Q: The target is a histidine kinase/HSP90-like ATPase domain-containing protein from an Actinomycetes bacterium.

Target sequence: MDEIEILLLGDLTISVAAPASETLMLLIDMAHELGEISYLDPSAGLLEIVIEFVEEPTSSVLLSMQGRGNATTEVFCSVEPLSGGVSPPADAVARLLHRTLIHADSP

Starting nanobody, numbered sequentially along the chain: QVQLVESGGGSVQAGGSLRLSCAASGNTFSLVIMGWFRQGPGKEREGVASILTISGRTYYTDSVKGRFTISQDNAKNTIYLQMNSLKPEDTAMYFCAGSNTYRSPRPPAEQFSYWGRGTQVTVSS

A: The structures and binding effects discussed here may be plausible, but all are computed and none is measured.

Q: What does Arg57→Tyr/Thr101→Glu do to the nanobody?

A: The pair is predicted to be deleterious. In CDR2, Arg57 hydrogen-bonds to the target's His32 and forms a salt bridge with its Glu36, while Thr101 in CDR3 touches the target's Asp41. The variant has no reliable pose. Removing a positive charge and placing a negative one near Asp41 could both hurt.

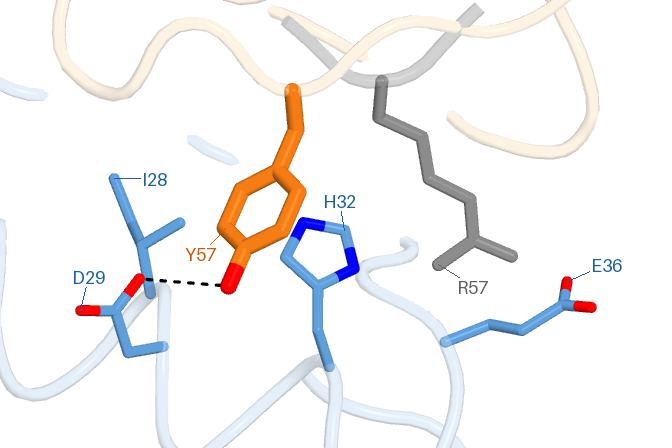
Arg57→Tyr near target Ile28, Asp29, His32 and Glu36, with the old side chain gray, the new one orange and target residues blue. Here and below, any dashes link polar atoms that lie close in one sampled model; a bond that most other predictions lack is treated as absent in the text.

Q: And Ile54→Leu, in CDR2?

A: This is predicted to be beneficial, and becomes the parent. Ile54 lies against Met25 and Ile28 on a target helix. Leucine keeps only Ile28 in this model, and the nanobody's Arg57 loses its salt bridge, so the contacts do not explain the gain.

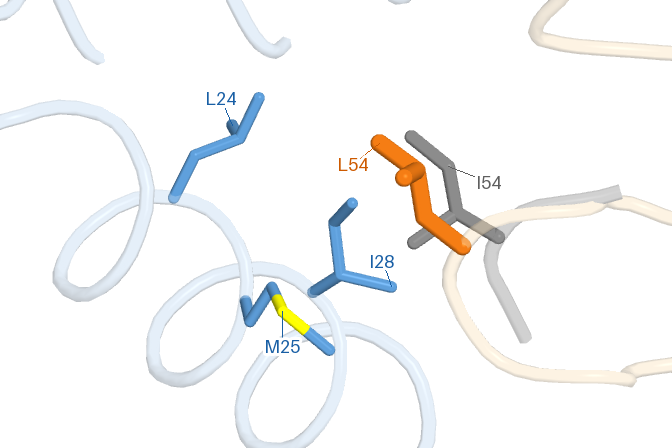
Ile54→Leu beside target Leu24, Met25 and Ile28.

Q: What about Ser104→Leu/Pro105→Asp in CDR3?

A: Together they are predicted to be beneficial, and both are carried forward. Leucine keeps serine's backbone hydrogen bond to Ser38 on a target strand and adds packing against Glu36 and Ser38. Position 105 has no lasting target contact before or after. The added packing may help, though this variant cannot separate the substitutions.

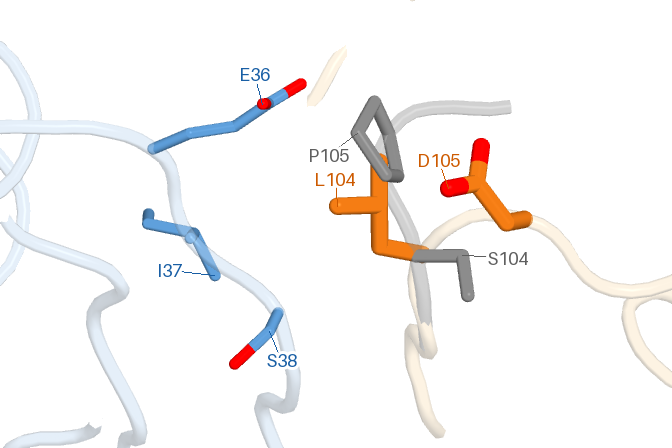
Ser104→Leu/Pro105→Asp with target Glu36, Ile37 and Ser38.

Q: How does Val32→Pro/Leu52→Ser fare?

A: It is predicted to be strongly deleterious. The nanobody's Val32, in CDR1, rests against target Pro42, and Leu52, in CDR2, grazes target His32 and Ile37. No dependable pose emerges for the variant. Proline could distort the loop, and serine removes nonpolar bulk.

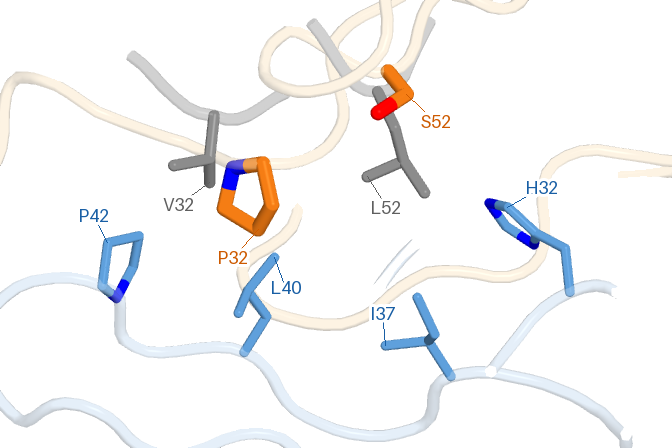
Val32→Pro/Leu52→Ser with target His32, Ile37, Leu40 and Pro42.

Q: What happens with Leu52→Phe?

A: The substitution is predicted to be beneficial and joins the parent. Where leucine only brushes the target's His32 and Ile37, phenylalanine presses against both and reaches Leu40. Its larger ring probably fills a mostly nonpolar space between helix and strand.

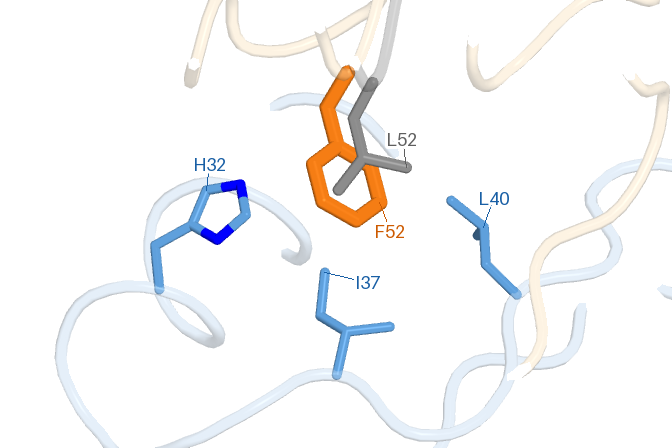
Leu52→Phe beside target His32, Ile37 and Leu40.

Q: And Phe52→Ala?

A: A strongly deleterious effect is predicted. The variant cannot be placed with confidence, and a methyl group is presumably too small to replace the ring's contacts with target His32, Ile37 and Leu40.

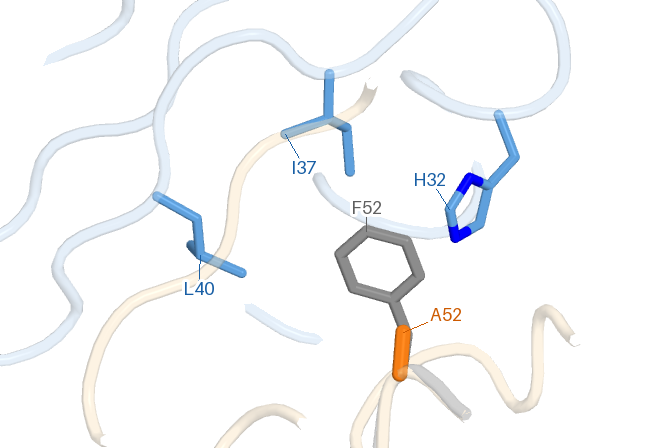
Phe52→Ala laid onto the parent's pose, with target His32, Ile37 and Leu40.

Q: What comes of Leu54→Ala/Tyr102→Lys?

A: This variant is predicted to be strongly deleterious. In the current parent, Leu54 touches target Leu24, Met25 and Ile28, while Tyr102 in CDR3 lies against target Ile37 and makes a backbone hydrogen bond with Leu40. The variant's pose is uncertain. Either shrinking the leucine or bringing a charge to a nonpolar surface could be responsible.

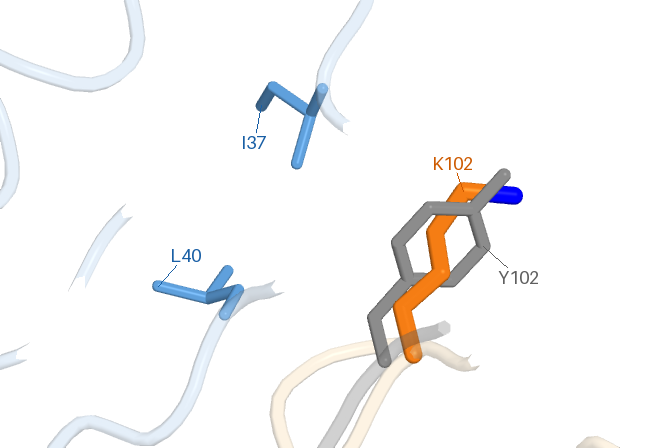
Tyr102→Lys laid onto the parent's pose, with target Ile37 and Leu40.

Q: How about Leu54→Val/Leu104→His?

A: The combination is predicted to be strongly deleterious. Valine retains the target's Met25 and Ile28 but loses Leu24. Histidine keeps the packing and backbone bond with target Ser38 but loses Glu36. Each site covers less of the target, and their shares of the cost are unknown.

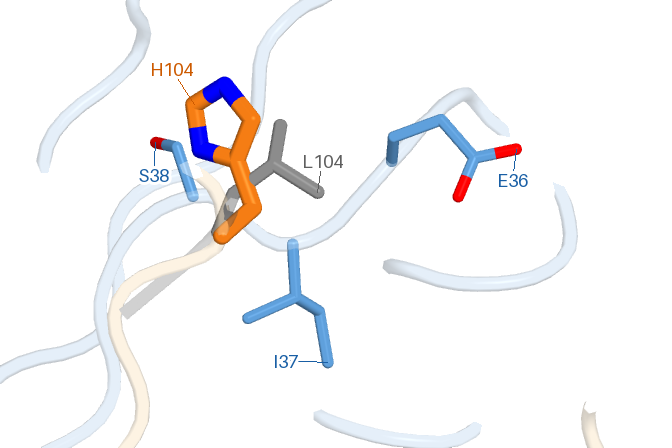
Leu104→His with target Glu36, Ile37 and Ser38.

Q: What does Leu104→Ser do alone?

A: Restoring serine is predicted to be deleterious. It still touches target Ser38 and keeps the backbone bond, but no longer reaches Glu36. Since the nanobody's Asp105 stays in place, this shows that leucine itself contributes in the models, probably through its wider packing.

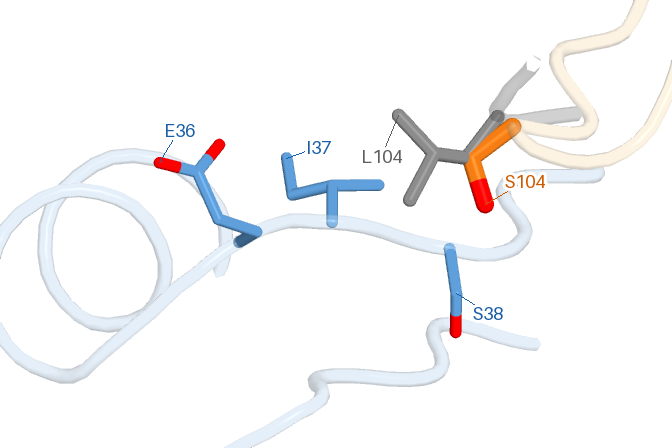
Leu104→Ser with target Glu36, Ile37 and Ser38.

Q: And Tyr102→Thr?

A: Threonine here is predicted to be strongly deleterious, and yields no trustworthy pose. It could in principle make the same backbone bond to target Leu40, so the likelier problem is losing the ring that covers Ile37.

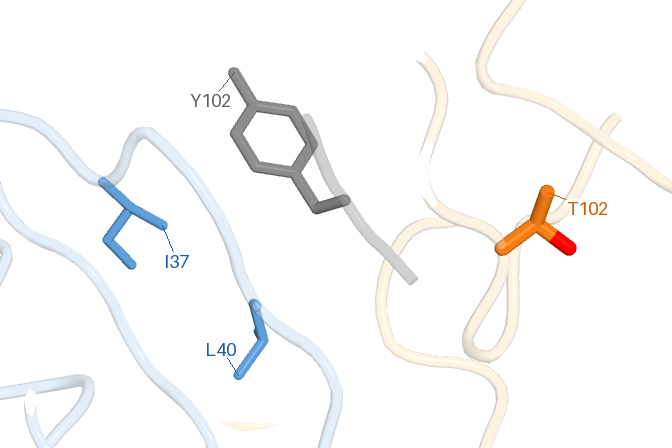
Tyr102→Thr laid onto the parent's pose, with target Ile37 and Leu40.

Q: What is the effect of Arg57→Thr/Leu104→Asn?

A: The prediction is strongly deleterious. In the parent, Arg57 leans on target His32, and Leu104 on Glu36 and Ser38. Both replacements are polar and may offer less packing, but the complex is too uncertain to show which matters more.

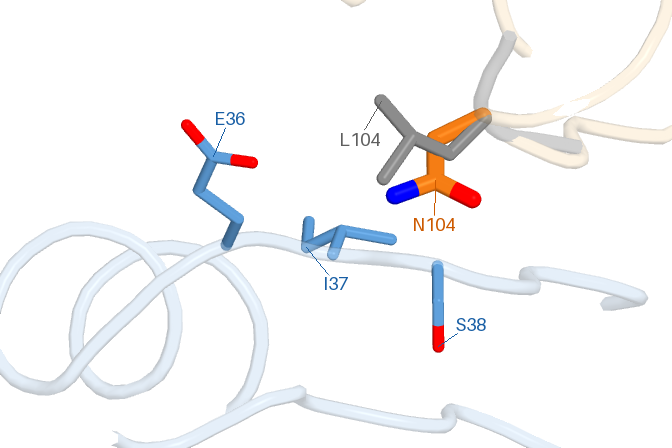
Leu104→Asn with target Glu36, Ile37 and Ser38.

Q: What about Phe52→Tyr?

A: It is predicted to be strongly deleterious, with no well-defined pose. Tyrosine adds only a hydroxyl to the ring that meets target His32, Ile37 and Leu40. That group may not fit, or may be buried without a hydrogen-bond partner.

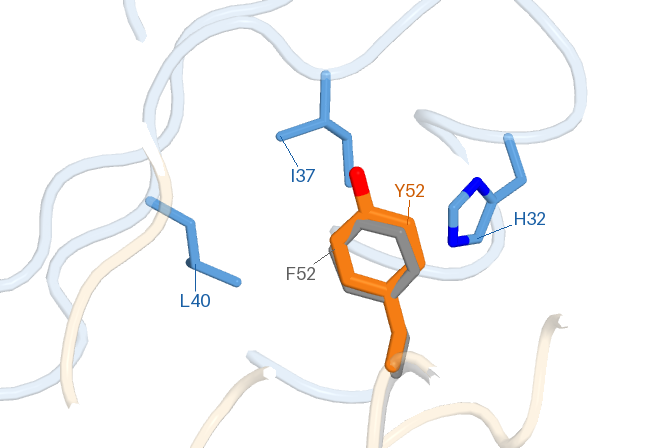
Phe52→Tyr beside target His32, Ile37 and Leu40.

Q: How does Val32→Arg/Ser55→Met turn out?

A: These two are predicted to be strongly deleterious together. The nanobody's Val32 now touches target Leu40 and Pro42, and Ser55 in CDR2 hydrogen-bonds to the target's His32. The variant finds no convincing pose. Arginine brings a long, charged side chain to a nonpolar patch, and methionine lacks serine's hydroxyl, so either could be at fault.

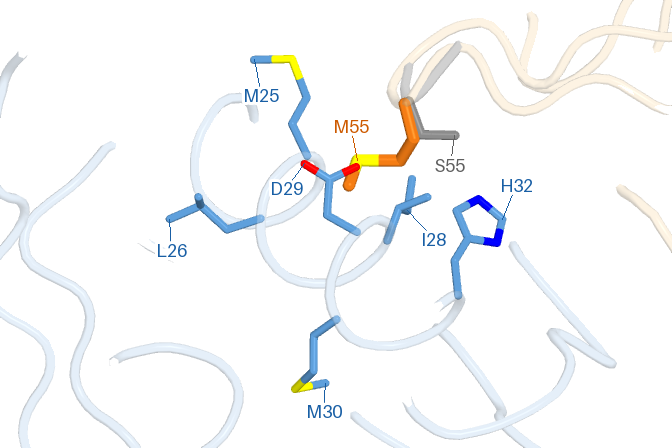
Ser55→Met laid onto the parent's pose, with target residues including Ile28, Asp29 and His32.

Q: And Tyr102→Phe?

A: This one is predicted to be neutral, so the parent keeps tyrosine. Phenylalanine preserves both the contact with target Ile37 and the backbone bond to Leu40. Considering the threonine result, the ring appears to matter while the hydroxyl is dispensable.

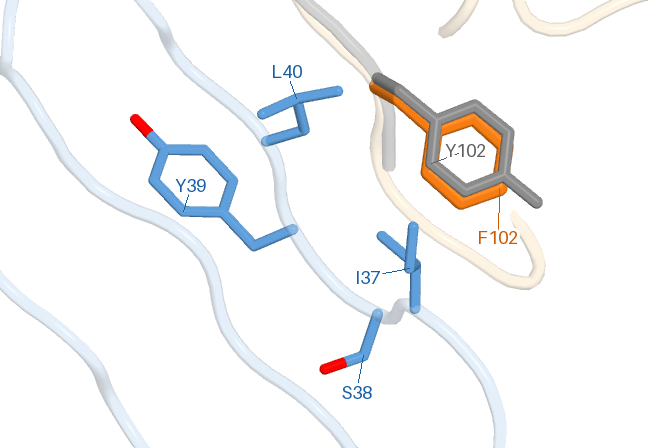
Tyr102→Phe with target Ile37, Ser38, Tyr39 and Leu40.

Q: What follows from Asn100→His/Tyr102→Pro?

A: The pair is predicted to be strongly deleterious. Asn100, in CDR3, only skims target Leu40 and Pro42, whereas Tyr102 meets Ile37 and bonds to the backbone of Leu40. No reliable pose remains. Proline has neither an aromatic ring nor a backbone NH, which could disrupt pairing with the strand, although histidine may also contribute.

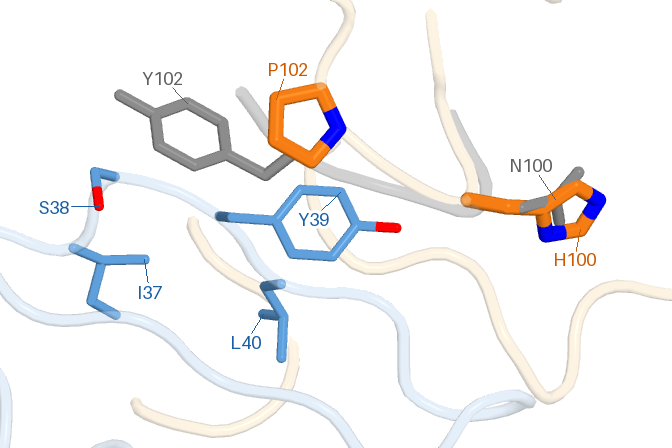
Asn100→His/Tyr102→Pro laid onto the parent's pose, with target Ile37, Ser38, Tyr39 and Leu40.

Q: What does Ser55→Gln do?

A: Glutamine is predicted to be strongly deleterious. It touches target Ile28 and hydrogen-bonds to Asp29, but gives up serine's bond to His32. The new contacts evidently do not compensate, suggesting that this position suits a short side chain able to bond with the histidine.

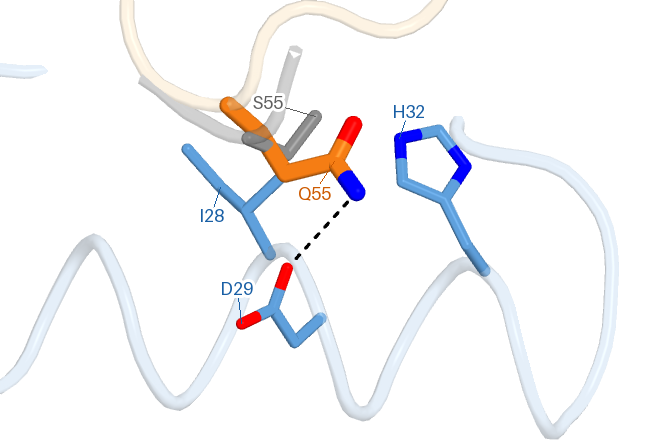
Ser55→Gln beside target Ile28, Asp29 and His32.

Q: How about Tyr59→Thr/Thr101→Ile?

A: This variant is predicted to be beneficial and becomes the parent. Tyr59, in CDR2, has marginal contact with target His32, and threonine there has no steady contact. At 101, isoleucine keeps the contact with target Asp41 and adds Tyr39. Nonpolar packing against that ring is a plausible reason, but neither substitution is tested alone.

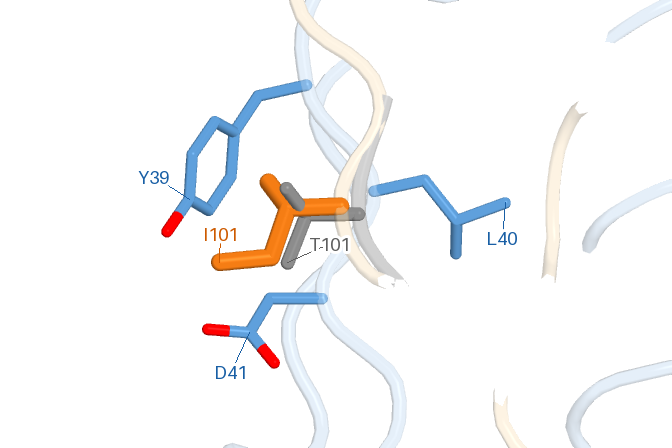
Thr101→Ile with target Tyr39, Leu40 and Asp41.

Q: And Leu104→Lys?

A: Lysine is predicted to be deleterious. It retains the packing against target Glu36 and Ser38 and the backbone bond, and even adds a salt bridge to Glu36, so the contacts alone do not account for the result. An exposed ion pair may repay too little of the cost of shedding water and fixing a flexible side chain.

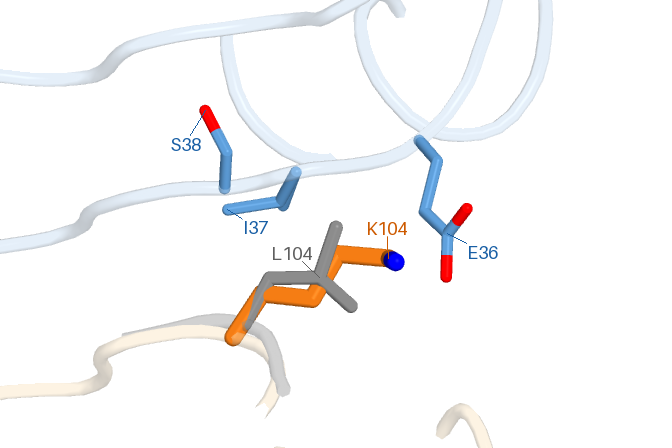
Leu104→Lys with target Glu36, Ile37 and Ser38.

Q: What happens with Ile33→Ala/Pro107→Leu?

A: A strongly deleterious outcome is predicted. Neither position 33 in CDR1 nor 107 in CDR3 steadily touches the target, before or after, yet the interface shifts. Phe52 trades target His32 for Ile37 and Leu40, and Arg57 gains contact with Glu36. Leu54 loses target Leu24, and Ser55 loses its bond to His32. One or both of the original residues may help hold the loops in shape.

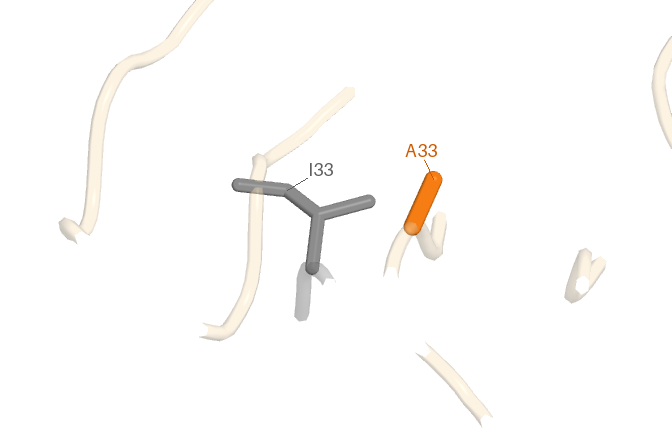
Ile33→Ala, with no target residue close enough to be drawn.

Q: Which design is best overall?

A: It is the parent carrying Leu52→Phe/Ile54→Leu/Tyr59→Thr/Thr101→Ile/Ser104→Leu/Pro105→Asp. It is predicted to be far better than the starting nanobody, with moderate confidence in the modelled interface.

Final sequence: QVQLVESGGGSVQAGGSLRLSCAASGNTFSLVIMGWFRQGPGKEREGVASIFTLSGRTTYTDSVKGRFTISQDNAKNTIYLQMNSLKPEDTAMYFCAGSNIYRLDRPPAEQFSYWGRGTQVTVSS

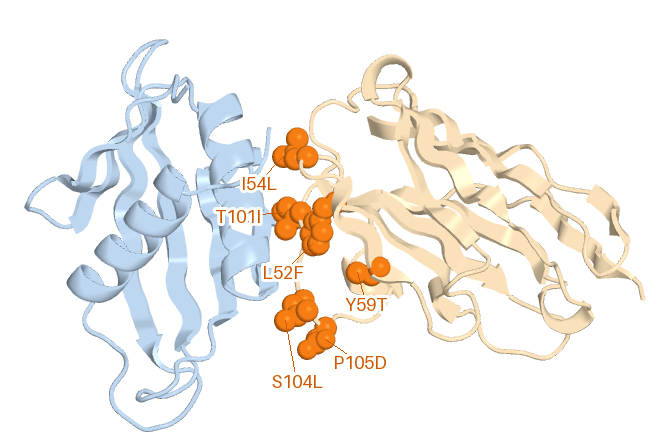
The whole final complex, with the target pale blue, the nanobody pale orange and side chains that differ from the start as orange spheres.

Q: What does this target want from a binder?

A: The predictions favor well-fitted, mostly nonpolar packing across a helix and its neighboring strand, supported by a few hydrogen bonds. On the helix side, CDR2 does best with phenylalanine at 52 against target His32, leucine at 54 against Leu24 and Ile28, and serine at 55 bonding to His32. Arg57 also rests on that histidine, and the nanobody's Val32 covers target Leu40 and Pro42, though these two are only ever replaced in pairs.

Along the strand, CDR3 makes backbone bonds from 102 to target Leu40 and from 104 to Ser38. The models favor an aromatic ring at 102 over target Ile37, and leucine at 104 across Glu36 and Ser38. Isoleucine at 101 appears to suit target Tyr39, which the nanobody's unchanged Arg103 also touches.

The predictions disfavor shrinking 52 or adding a hydroxyl to its ring, lengthening 55, removing the ring at 102, and putting polar or charged residues at 104, even for a salt bridge. They also suggest caution with Ile33 and Pro107, since changing them together rearranges the modelled interface from a distance.